Interviewer: The binder covers two helices and their connecting loop on a plasmid stabilization system protein from Coriobacteriia.

The target reads: MLDLVWRPRAHLDRESIAFYLGFERKSPQAALDAMQRIDAALDRVRAFPESGGHLHMDDLHYTEYRTVFANPYTVYYRFDDTTLTVYRVLHQRQNIDTYALIDFDSNF

The starting 64-residue minibinder reads: QSKFDAEEMRRAYFAGDKEAVREVFRRLKQIEDPAERKRASAEFRQLLKRILAEEQALEEEEAQ

Predicted structure:
């Protein structure tokens, strides 16, 4: 099972989801359930990294990113022989646009 | 560095002080140090668990 690493922006994504659900929508249960679904999705791809989908964009430089669904969120990751790295966690209705791609390539 | 204060956020939540809750969360987002961010994220998750447990206890008390 691969080691799990969260990029800083992915931490912010997860925290923003939990804050919205728990504090804006005042549903701590929904926030915890969402975090648990994300964790479960990540456990699946940490065990079977090739089981995730592929990010398909017109811009081919993102073809190496993989996806796993944690309804209603898509988790974007990459992996090597030891480590799975989470890059973003976005709601399925959010567009992967130039702004999101910049965060993938940022040196933060 | 900004300090995340889980107790301040909990108090603000139960007081219905939405602006205070947002301000505490903004400080969490501003943490730049990776080790401090990781600790604050863990505290944030534990805060959600505490709030849920406290709300459930209140709901059980009101149902009696």
């Amino acid at each position: 099972m691969l080691d799990l690493v969260w990029r800083p922006r992915a931490h912010l994504d997860r925290e923003s989801i939990a804050f919205y659900l728990g504090f804006e929508r005042k549903s701590p249960q929904a926030a915890l359930d969402a975090m648990q679904r994300i964790d479960a999705a990540l456990d699946r791809v940490r065990a079977f990294p090739e089981s995730g989908g592929h990010l398909h964009m017109d811009d081919l430089h993102y073809t190496e990113y993989r996806t796993v669904f944690a309804n209603p969120y898509t988790v974007y990751y990459r992996f090597d022989d030891t480590t799975l790295t989470v890059y973003r966690v976005l709601h399925q209705r959010q567009n992967i646009d130039t702004y999101a791609l910049i965060d993938f390539d940022s040196n933060f | 560095q900004s300090k995340f204060d889980a107790e301040e956020m909990r108090r603000a939540y139960f007081a219905g002080d939405k602006e205070a809750v947002r301000e505490v969360f903004r400080r969490l987002k501003q943490i730049e140090d990776p080790a401090e961010r990781k600790r604050a994220s863990a505290e944030f998750r534990q805060l959600l668990k505490r709030i849920l447990a406290e709300e459930q206890a209140l709901e059980e008390e009101e149902a009696q």

What is that surface like?

Designer: It is a hydrophobic patch, including target F19, F23 and L32, bordered by the charged R14, E15 and E24. Three binder helices lie across it. All structures and outcomes here come from computational predictions assessed at the interface, not from measurements.

Interviewer: Each trial edits the incumbent, the best binder so far. Would R45D with E55Y disrupt binding?

Designer: Yes, predicted binding is badly disrupted. In the starting binder's third helix, R45 touches target M35 and forms a salt bridge with D39, though it lies near the positive R14. Binder E55 just grazes target P28. The variant has no reliable placement. Aspartate might repel D39, but either edit could be responsible.

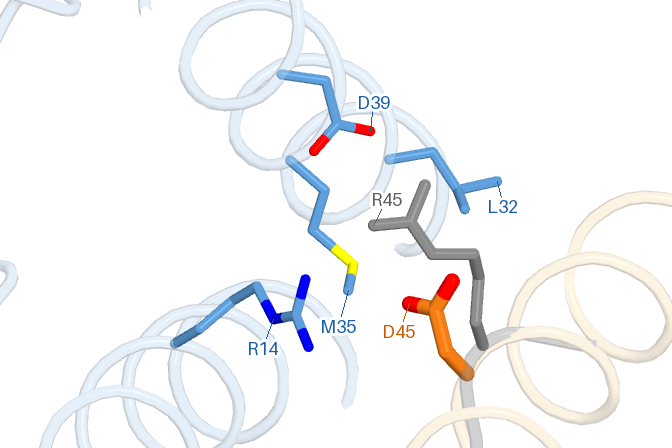
R45D is overlaid on the earlier pose near target R14, L32, M35 and D39, with the old side chain gray, the new one orange and target residues blue. Throughout, dashed lines are the polar contacts of just the one model drawn; a bond that most other predictions lack is treated as absent in the text.

Interviewer: Does F44H with L52W weaken or strengthen binding?

Designer: It weakens predicted binding sharply. On the third helix, binder F44 rests against target E15, A18, F19 and F23, while L52 meets target Q29 and L32. No dependable complex emerges. Histidine may be too polar for that patch, or tryptophan too bulky for its site.

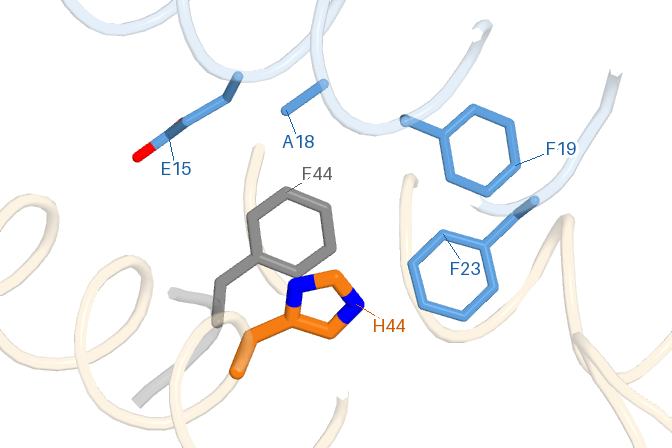
F44H is overlaid on the earlier pose near target E15, A18, F19 and F23.

Interviewer: Does M9V with K49E compromise recognition of the target?

Designer: Yes, modelled recognition is severely compromised. Binder M9 reaches from the first helix to target F19 and F23, and K49, on the third, lies against target L32. The variant's position is uncertain, so I can't separate lost reach from reversed charge.

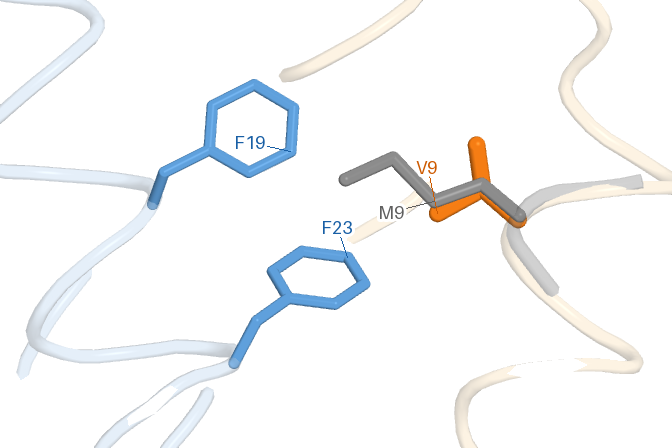
M9V is shown with target F19 and F23.

Interviewer: Does V21T reduce the binder's affinity?

Designer: No, it greatly raises predicted affinity, and this becomes the incumbent. Threonine, in the second helix, keeps valine's contacts with target F19 and F23. Elsewhere, binder Y13 gains a backbone hydrogen bond to target K26 and contact with P28, and binder K18 hydrogen-bonds to the backbone of target E24. Binder L28 and F44 lose touch with target E15. A similarly sized but more polar residue may let the binder settle toward the target's loop.

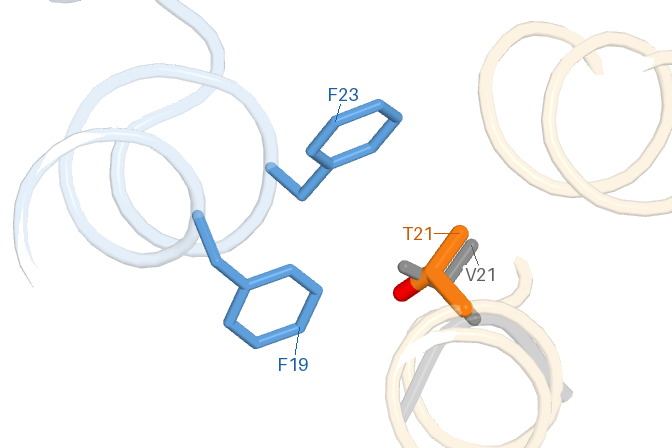
V21T is shown with target F19 and F23.

Interviewer: Give a verdict on E55L: tighter, looser, or the same?

Designer: Looser, by prediction. Leucine makes fuller contact with target P28, and contacts with target E15 and L32 return elsewhere. But binder Y13 loses its hold on target K26 and P28, including the hydrogen bond, which may outweigh those gains.

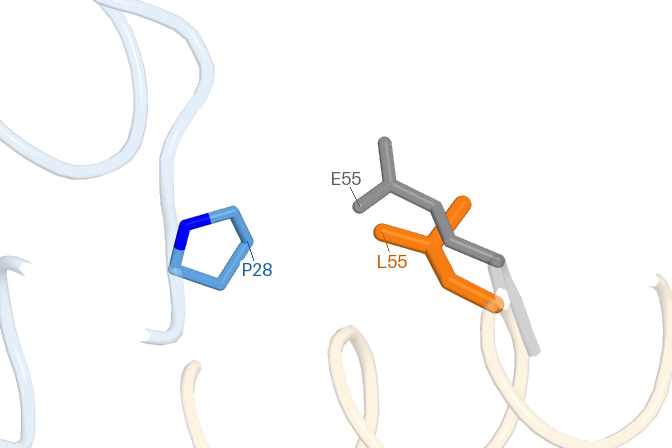
E55L is shown with target P28.

Interviewer: Should T21I bind worse than the incumbent?

Designer: Yes, it is expected to bind far worse. Isoleucine still touches target F19 and F23, and some packing is gained elsewhere, but the hydrogen bonds from binder Y13 and K18 disappear. The valine design lacks them too, suggesting that threonine supports a seating that neither hydrocarbon side chain does.

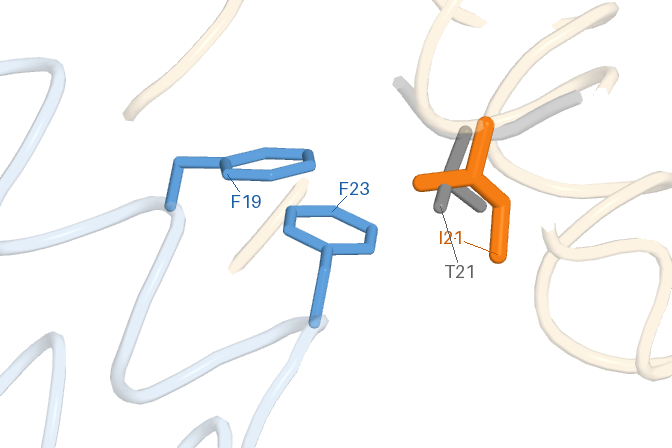
T21I is shown with target F19 and F23.

Interviewer: Would F44W disrupt binding?

Designer: Yes, computed binding suffers greatly. Tryptophan keeps the contacts with target A18, F19 and F23 and adds a hydrogen bond to E15. Meanwhile, binder K18 loses contact with target K26, and binder S41 loses a hydrogen bond to target H11. The larger ring may shift the binder, though these changes hardly explain so large a drop.

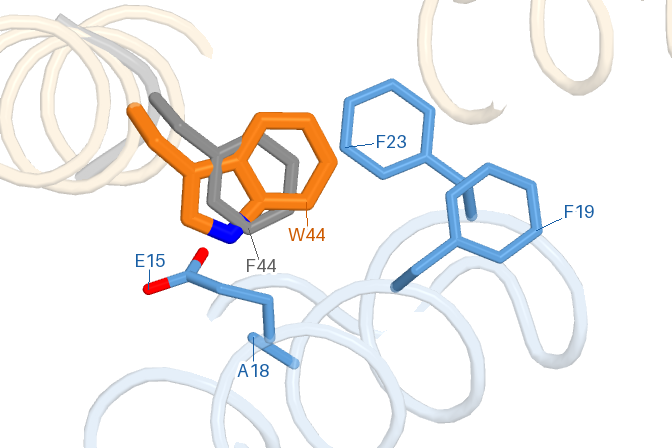
F44W is shown with target E15, A18, F19 and F23.

Interviewer: Does L47Y weaken or strengthen binding?

Designer: It weakens it greatly in the prediction. Binder L47, in the third helix, is among the side chains surrounding target F23. With tyrosine, the binder cannot be placed reliably, perhaps because a larger ring with a hydroxyl fits poorly in that hydrophobic cluster.

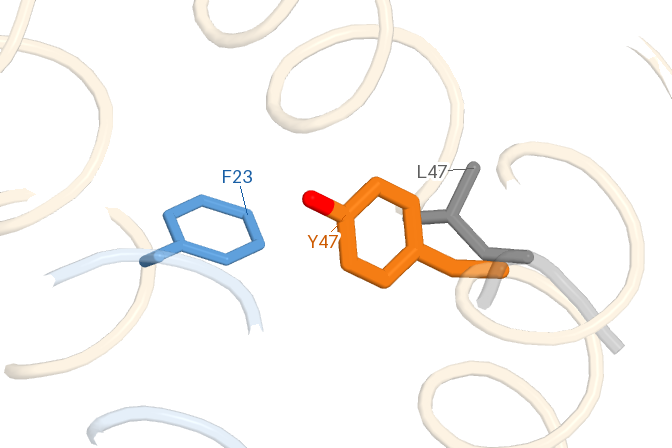
L47Y is shown with target F23.

Interviewer: Does R45F with L48I compromise recognition?

Designer: No, predicted recognition improves, and both edits join V21T in the incumbent. Binder F45 gives up the salt bridge to target D39, keeps M35, and lies against R14, E15 and A18. Nearby, binder I48 retains target F23, P28 and L32 while trading A31 for A18. Removing a positive charge beside R14 and adding packing plausibly helps, but neither edit is tested alone.

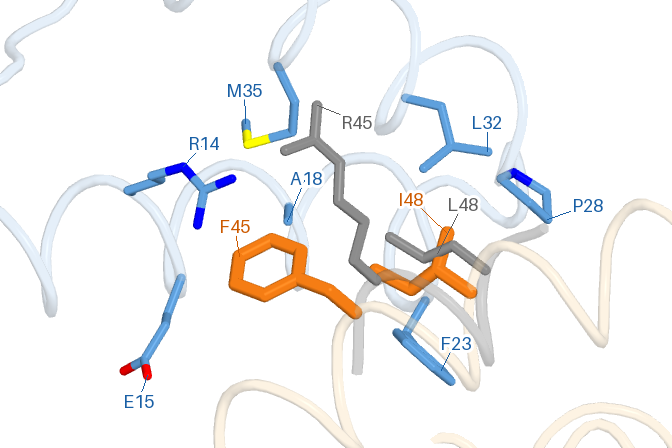
R45F and L48I are shown with target R14, E15, A18, F23, P28, L32 and M35.

Interviewer: Does R22I with I51T reduce affinity?

Designer: Yes, computed affinity falls steeply. Binder R22, on the second helix, touches target F19 and forms a salt bridge with E24. Binder I51, on the third, covers target F23 and P28. The variant has no trustworthy arrangement, which could reflect the missing charge, the reduced hydrophobic surface, or both.

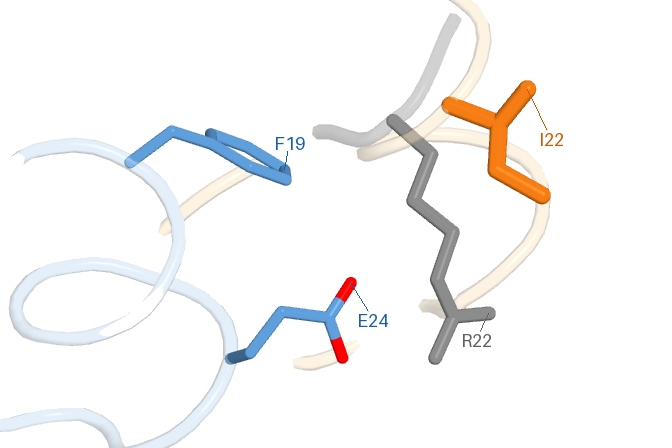
R22I is overlaid on the earlier pose near target F19 and E24.

Interviewer: Your verdict on M9L with K49E: tighter, looser, or the same?

Designer: Much looser, as modelled. In the incumbent, M9 still meets target F19 and F23, and K49 meets target L32. The variant finds no convincing fit. Both pairs containing K49E fare badly, which casts suspicion on it, but both also replace the methionine.

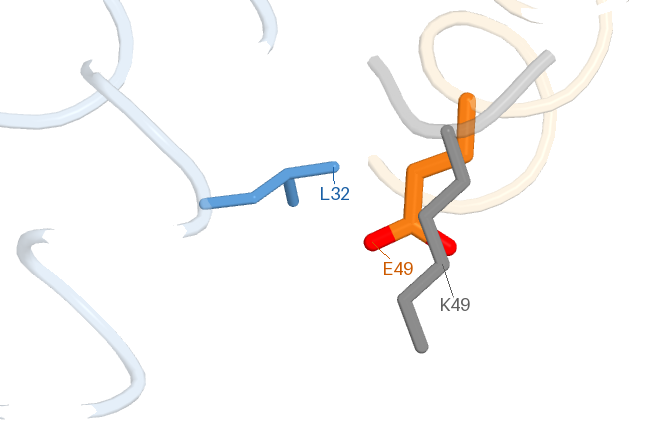
K49E is overlaid on the earlier pose near target L32.

Interviewer: Should Y13L with R22Y bind worse than the incumbent?

Designer: Yes, the prediction is far worse. Binder Y13, on the first helix, touches target F23, K26 and P28, and binder R22 pairs with target E24. The new contacts are uncertain, but leucine may cover the loop less well, and tyrosine cannot replace the salt bridge.

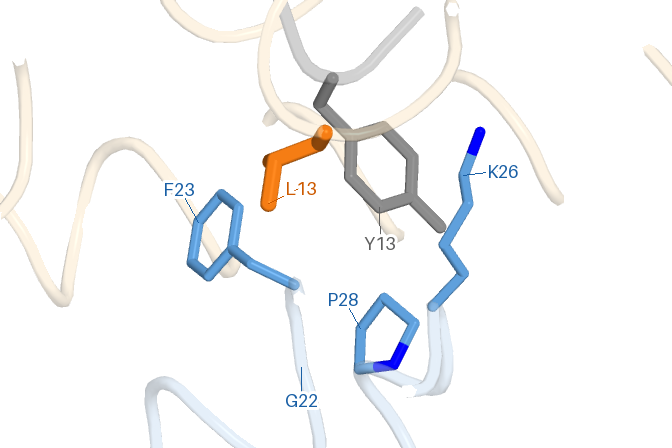
Y13L is overlaid on the earlier pose near target G22, F23, K26 and P28.

Interviewer: Would M9V alone disrupt binding?

Designer: Yes, predicted binding is heavily disrupted, with no reliable complex. This time the edit is isolated, so it needs no help from K49E. Short, branched valine probably cannot reach target F19 and F23 as flexible methionine does.

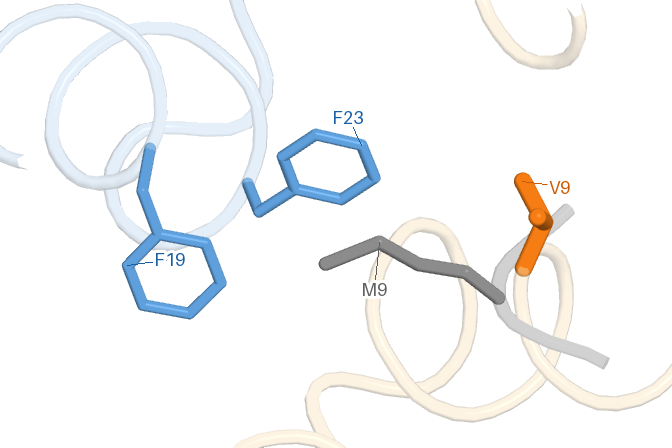
M9V is overlaid on the earlier pose near target F19 and F23.

Interviewer: Does L52I weaken or strengthen binding?

Designer: Neither; computed binding is about steady, so the incumbent keeps L52. Leucine touches target Q29, and isoleucine adds P28 and L32, while binder I48 shifts from target L32 to A31. The packing seems to be redistributed with little net benefit.

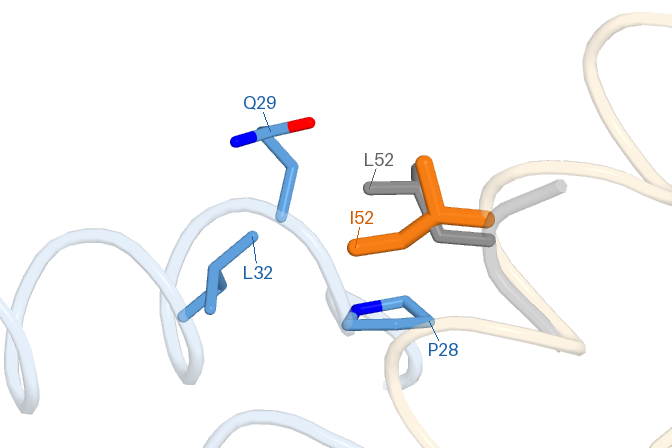
L52I is shown with target P28, Q29 and L32.

Interviewer: Does F44D with L47F compromise recognition?

Designer: Yes, severely, according to the prediction. Both original residues touch target F23, and the variant has no credible placement. Aspartate would put a negative charge on a hydrophobic patch beside target E15, while phenylalanine might crowd F23. Their effects can't be separated.

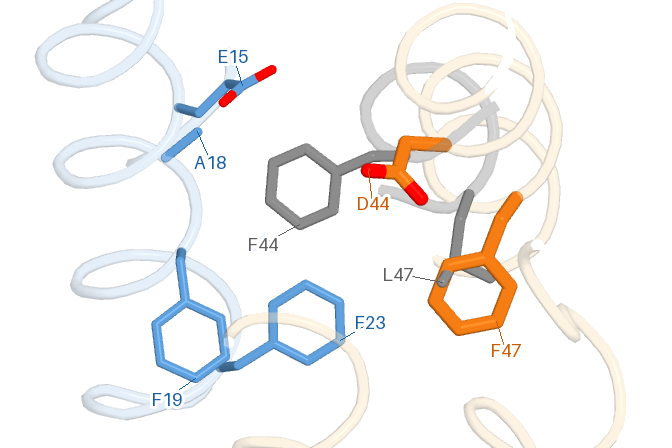
F44D and L47F are overlaid on the earlier pose near target E15, A18, F19 and F23.

Interviewer: Does S41Q with E55N reduce affinity?

Designer: Yes, expected affinity drops sharply. Binder S41, in the third helix, hydrogen-bonds to target H11 and E15, whereas E55 only skims target P28. Glutamine may be too long for serine's site, though with paired edits and an unresolved complex, that remains a guess.

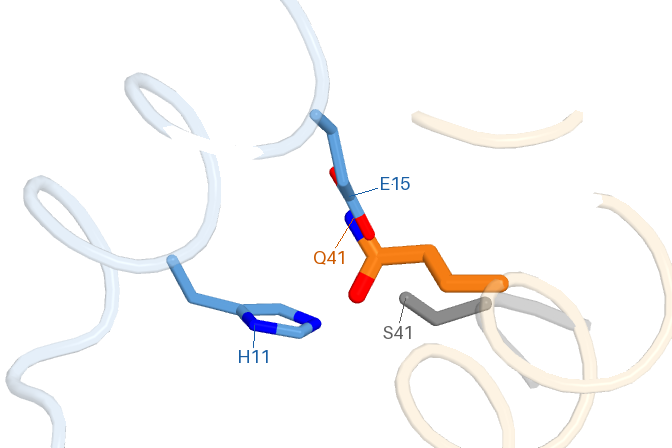
S41Q is overlaid on the earlier pose near target H11 and E15.

Interviewer: Which design is best overall?

Designer: The one carrying V21T, R45F and L48I. Its interface is confidently modelled, and it is predicted to bind far better than the start.

Its sequence is: QSKFDAEEMRRAYFAGDKEATREVFRRLKQIEDPAERKRASAEFFQLIKRILAEEQALEEEEAQ

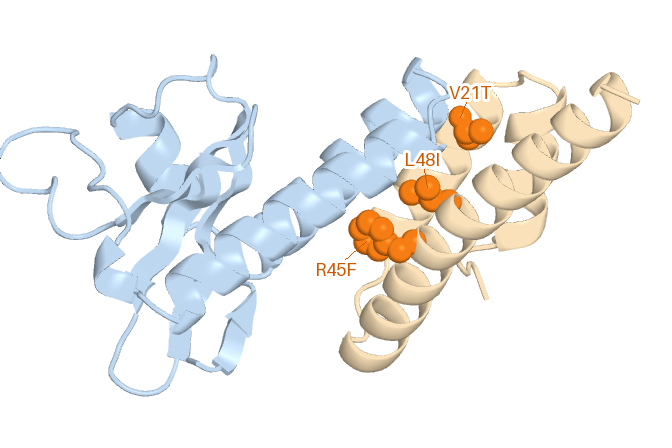
The final complex shows the target in pale blue and the binder in pale orange, with the V21T, R45F and L48I side chains as orange spheres.

Interviewer: What does this target want from a binder?

Designer: The predictions favor a closely fitted, mostly hydrophobic cradle around target F19 and F23. The binder supplies a long, flexible M9, aromatic F25 and F44, and aliphatic L47 and I51. F45 and I48 are favored as a pair, extending the packing around target A18.

At binder position 21, they favor threonine over valine or isoleucine, along with hydrogen bonds from Y13 and K18 to the target's loop region. Around the rim, the best design keeps binder R22 and R37 paired with target E24 and E15 respectively, and a small, polar S41, though no trial isolates their value.

Binder position 52 accepts leucine or isoleucine. The predictions argue against shortening M9, enlarging F44 or L47, and adding hydrophobic contact at position 55 at the expense of Y13's hold on the loop.